Q: The target is FAD synthetase from an unclassified Parcubacteria group organism, and the binder is a nanobody, each numbered sequentially along its chain.

Target: MISRPPNKVTVQRQPYQTHVVAAGVFDGLHDGHRYYLRAAKRLGDVLTVIVARGQTVQVIKNKTPRYSEKQRRAAVARFPDVDYAVLGNRLSAARPEHRFALLLQLKPDVICLGYDQPVKTPALRRFLNTHGLRTTRIVRARKAPIDKKP

Starting nanobody: QVQLVESVGGLVQPGDSLRLSCAASGPNFDSYSMAWFRQVPGKEREFVSHIGNKILASYADSVEGRFTISRDSAKRTVYLQMNTLAPEDTAAYYCAALGRGLAGEPEPDEVDSWGQGTLVTVSS

How does the starting design sit?

A: Every structure and outcome here is a computed prediction, and none has been checked by experiment. The binder's CDR2 runs along a target strand, with Ile55, Ala57 and Tyr59 making backbone hydrogen bonds to the target's Gln12, Thr10 and Lys8. Binder Lys54 forms a salt bridge with target Asp83. In CDR3, Gly101 bonds to the backbone of target Ala85, while Glu107 and Glu110 meet Lys70 and Arg73 on a target helix.

Q: What does Ser31Asp do in the binder's CDR1?

A: The modelled interface is essentially unchanged. Neither side chain keeps in contact with the target, so the added charge has no apparent partner. The starting design remains the running best.

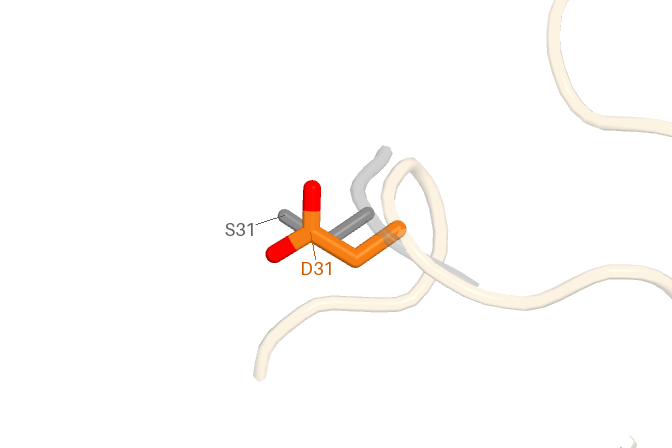
Ser31Asp, with the old side chain gray and the new one orange; target residues, blue in the close-ups, are too distant to appear here. Only one of the repeated predictions is pictured each time, with dashes for its possible hydrogen bonds; the discussion ignores those that don't recur across predictions.

Q: And Ala57Ser, in CDR2?

A: The modelled interface improves greatly, and this mutant becomes the running best. Serine keeps the backbone bond to target Thr10 but gives up alanine's contact with Gln12. Elsewhere, binder Asp61 meets target Pro5, and binder Arg100 bonds to the backbone of Ala77. The hydroxyl has no evident partner, so the local contacts do not explain the gain.

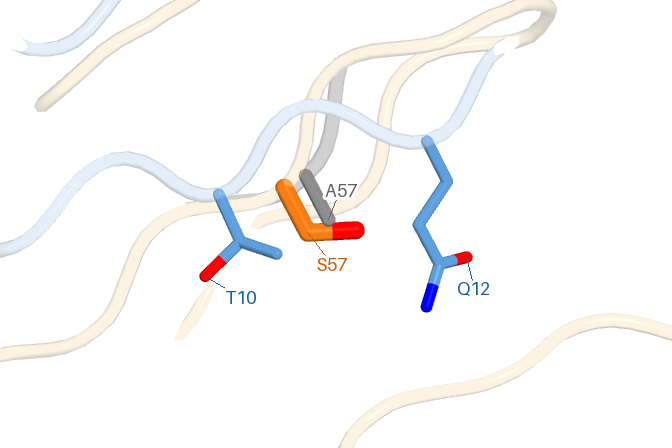
Ala57Ser beside target Thr10 and Gln12.

Q: What about Gly101Pro in CDR3?

A: The modelled interface deteriorates sharply, so glycine stays. Glycine bonds backbone to backbone with target Ala85, whereas the mutant cannot be placed reliably at all. Proline lacks an amide hydrogen and restricts the backbone, and either could disrupt that pairing.

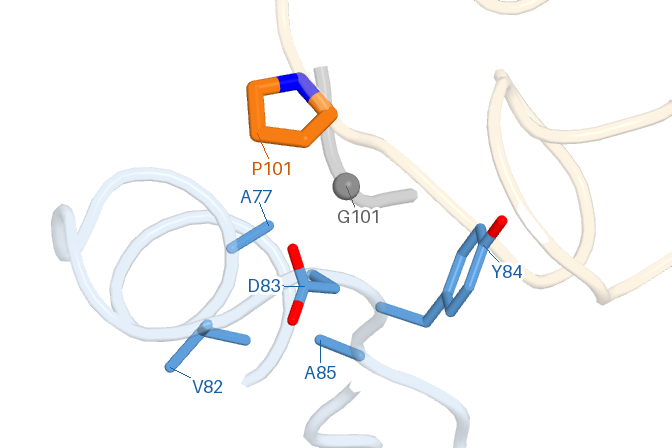
Gly101Pro near target Ala77, Tyr84 and Ala85.

Q: How does Gly101Ala fare?

A: It improves the modelled interface and joins Ser57 in the running best. Alanine preserves the Ala85 bond and adds contacts with target Ala77 and Tyr84. Its methyl group probably fills a small space while leaving the backbone free to pair.

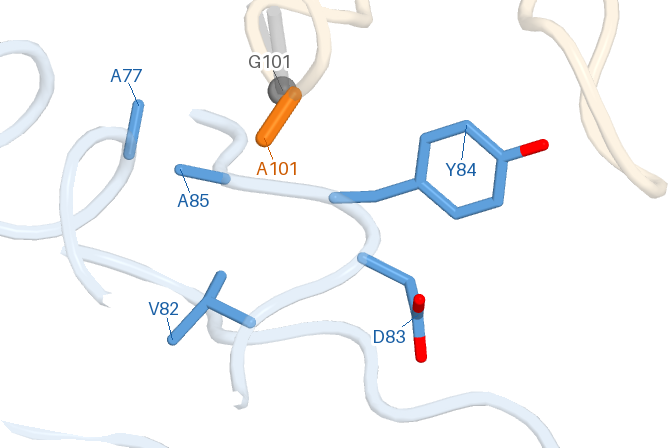
Gly101Ala near target Ala77, Tyr84 and Ala85.

Q: What happens with Ser57Lys?

A: The modelled interface deteriorates, and serine is retained. Lysine keeps the Thr10 bond and both touches and hydrogen-bonds to target Gln12, but binder Ile55 loses its packing against that residue. The long side chain may compete with its neighbour, so a new hydrogen bond need not be a net gain.

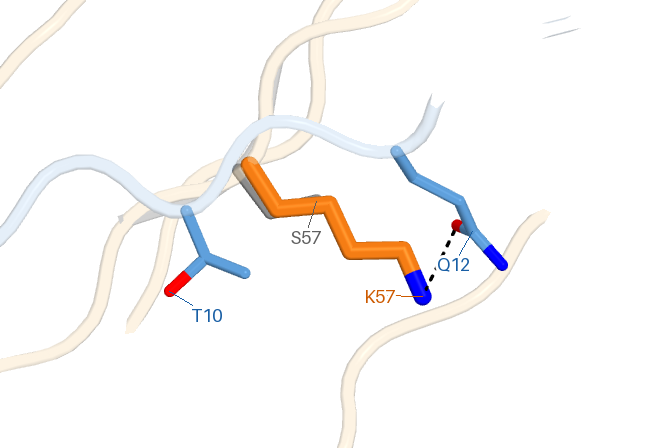
Ser57Lys beside target Thr10 and Gln12.

Q: And Asp112Leu, in CDR3?

A: The modelled interface holds about level, and the mutation is left out. Neither residue engages the target consistently, so exchanging a charge for a hydrophobic group seems to matter little here.

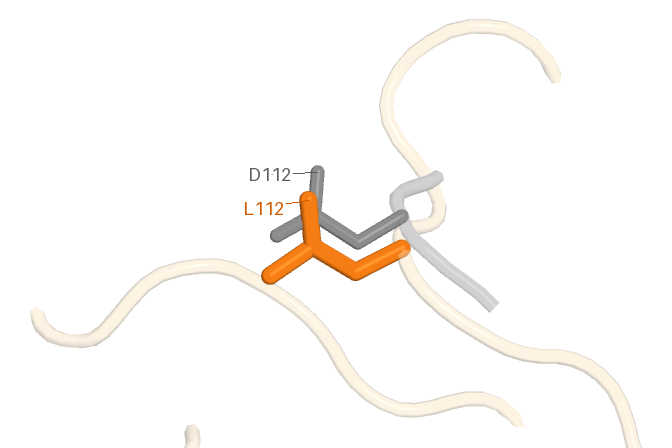
Asp112Leu, with no target residue near enough to show.

Q: What does Glu110Phe do in the same loop?

A: With this mutation the modelled interface deteriorates, so glutamate stays. Phenylalanine still lies against target Lys70 and reaches Ala74, but cannot form the salt bridge with Arg73. Other contacts shift too, with the binder losing some at target Asn7 and Ala77 and gaining others along the helix. This basic patch appears to prefer an acid to a ring.

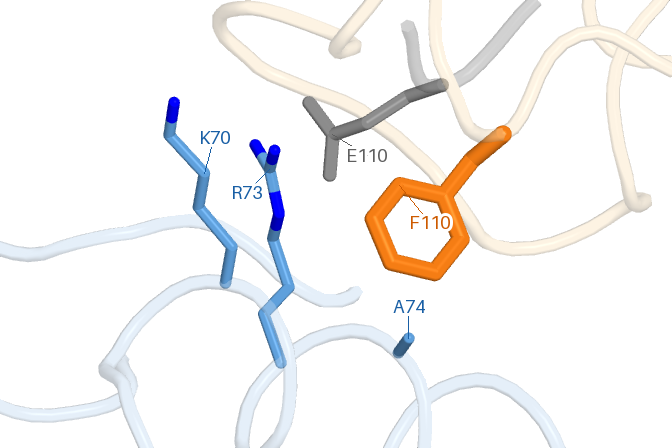
Glu110Phe against target Lys70, Arg73 and Ala74.

Q: How about Leu56Gln in CDR2?

A: A steep deterioration of the modelled interface follows, and leucine is kept. Leucine nestles against target Val11, Tyr84 and Leu106, with its backbone bonded to Tyr84. The glutamine mutant has no dependable binding position, plausibly because a polar amide suits this hydrophobic patch poorly.

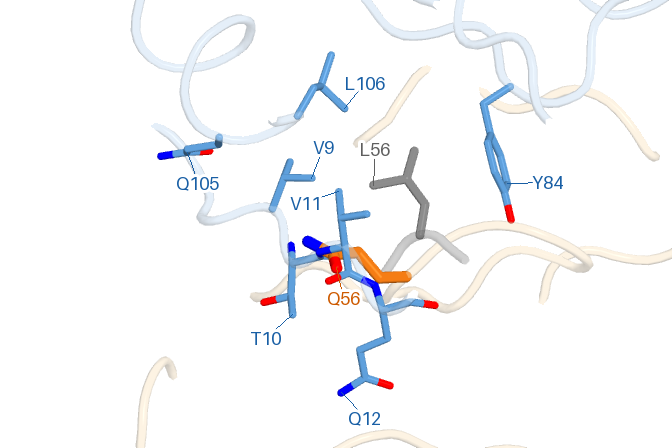
Leu56Gln, laid onto the earlier design's pose, near target Val11, Tyr84 and Leu106.

Q: What comes of Leu102Tyr in CDR3?

A: The modelled interface deteriorates markedly, leaving the running best as it is. Tyrosine rests against target Arg73, as leucine does, but distant contacts change. Binder Tyr59 loses its backbone bond to Lys8, Phe47 leaves Asn7, and Ile55 leaves Val11. New salt bridges from binder Asp61 and Glu64 to Lys8 do not compensate. The ring may shift how the whole nanobody sits.

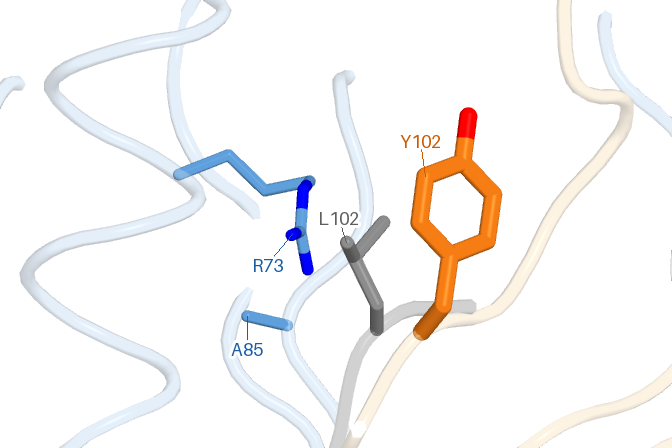
Leu102Tyr near target Arg73 and Ala85.

Q: And Gly104Phe, also in CDR3?

A: Here the modelled interface deteriorates heavily, so glycine remains. Glycine only grazes target Val86, while phenylalanine contacts Val9, Val86 and Leu106. However, binder Leu56 loses Leu106, Ala101 loses its Ala85 bond, and binder Leu102 leaves Arg73. The ring seems to gain its place by displacing more useful contacts.

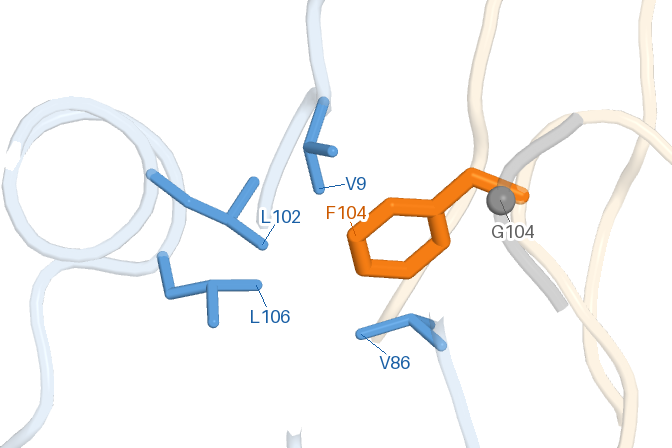
Gly104Phe among target Val9, Val86, Leu102 and Leu106.

Q: What does Glu107Asp do in that loop?

A: It makes no appreciable difference to the modelled interface and is not carried forward. Aspartate keeps the salt bridge to target Lys70 and also lies against it, while binder Leu102 picks up Ala77. Either acid appears to serve.

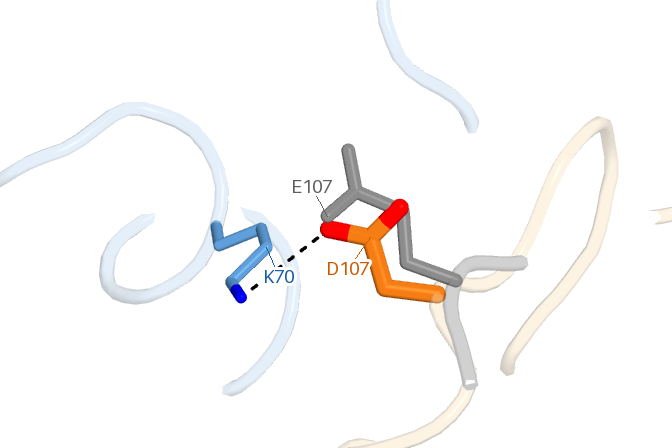
Glu107Asp beside target Lys70.

Q: What about Leu102Phe?

A: The modelled interface deteriorates, though less than with tyrosine, and leucine stays. The contact with target Arg73 survives and the same Lys8 salt bridges appear, but the Tyr59 backbone bond and the Phe47 contact are again lost. Binder Ser58 also leaves target Val9. Removing the hydroxyl thus seems to relieve only part of the problem.

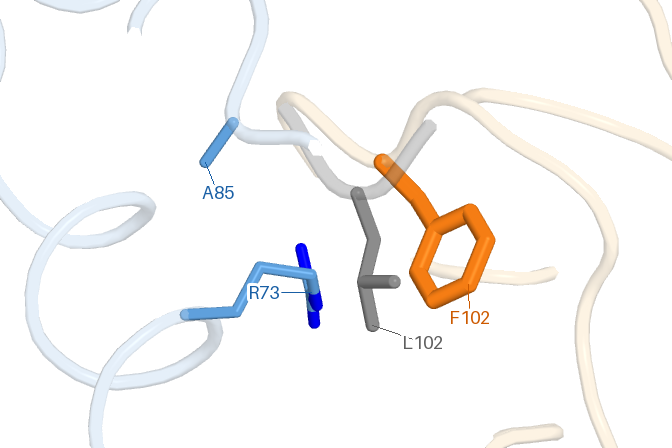
Leu102Phe near target Arg73 and Ala85.

Q: How does Ile55Val fare in CDR2?

A: It causes the modelled interface to deteriorate, so isoleucine is retained. Valine keeps the backbone's hydrogen bonds and the contacts with target Val11, Gln12 and Arg13, but no longer reaches His19 or Val46. Neighbouring Leu56 also loses target Leu106. Isoleucine's extra carbon probably helps fill this site.

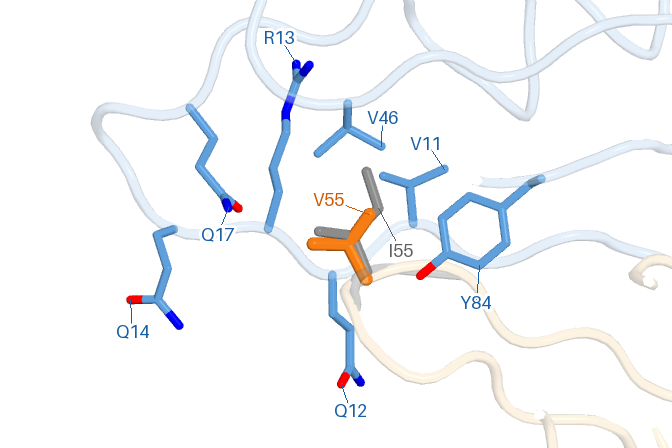
Ile55Val near target Val11, Gln12, Arg13 and Val46.

Q: And Asn53Trp, in the same loop?

A: The modelled interface deteriorates by a wide margin, and asparagine stays. Asparagine just brushes target Tyr84, whereas tryptophan lies against Asp83, and binder Arg100 loses its bond to Ala77. Crowding is possible, but these few changes do not fully explain the drop.

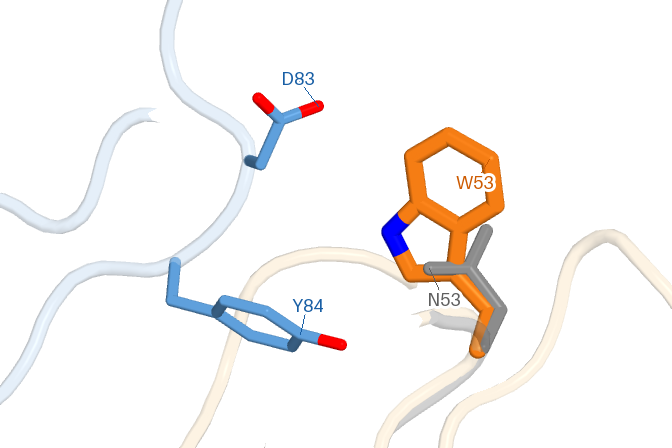
Asn53Trp beside target Asp83 and Tyr84.

Q: What happens with Leu102Lys?

A: The mutation is dropped, as the modelled interface deteriorates severely. Lysine only skims target Arg73, Ala77, Asp83 and Tyr84, and its charge may be unwelcome near the arginine. Binder Leu56 loses its bond to Tyr84. As with both aromatic replacements, the Tyr59 bond and Phe47 contact disappear, suggesting that leucine's compact shape helps keep the nanobody aligned.

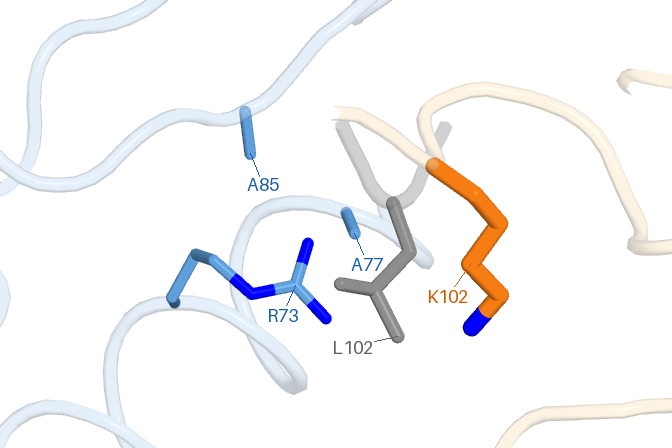
Leu102Lys near target Arg73, Ala77 and Ala85.

Q: What does Pro106Ile do in CDR3?

A: The modelled interface improves, making this mutant the running best. Both residues make only glancing contact with target Arg73. However, the backbone of binder Glu105 gains a hydrogen bond to Arg73, and Glu107 forms a salt bridge with target Arg4. Removing proline's constraint may let these neighbours settle more favorably.

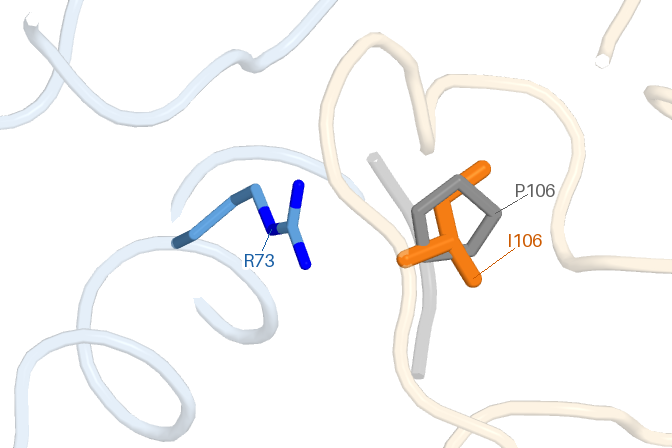
Pro106Ile beside target Arg73.

Q: Which design is best overall?

A: The one carrying Ala57Ser, Gly101Ala and Pro106Ile. Its modelled interface is confidently predicted and greatly improved over the start.

Final nanobody: QVQLVESVGGLVQPGDSLRLSCAASGPNFDSYSMAWFRQVPGKEREFVSHIGNKILSSYADSVEGRFTISRDSAKRTVYLQMNTLAPEDTAAYYCAALGRALAGEIEPDEVDSWGQGTLVTVSS

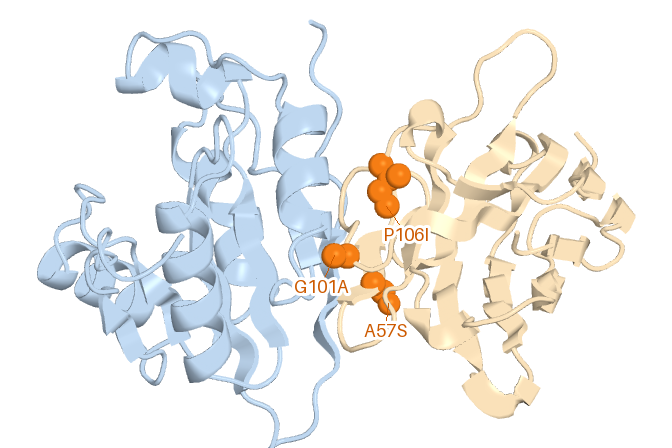
The final complex, with the target pale blue, the binder pale orange and the side chains that differ from the start as orange spheres.

Q: What does this target want from a binder?

A: The predictions favor backbone pairing supported by closely fitting side chains. In CDR2, binder positions 55, 57 and 59 pair with the target's Gln12, Thr10 and Lys8. Hydrophobic Ile55 and Leu56 cover the patch around target Val11, and small, polar serine does best of the residues tried at 57. Binder Lys54 supplies a partner for target Asp83.

In CDR3, the predictions favor Arg100 bonding to the target backbone, alanine at 101 against Ala85, leucine at 102, glycine at 104 and isoleucine over proline at 106. The binder's Glu105, Glu107, Asp109 and Glu110 complement the target's basic Arg4, Arg53, Lys70, Arg73 and Arg90.

They disfavor large rings at binder positions 53, 102, 104 and 110, lysine at 57 or 102, proline at 101, a shorter side chain at 55 and a polar one at 56. The changes tried at 31 and 112, away from the target, offer no predicted benefit.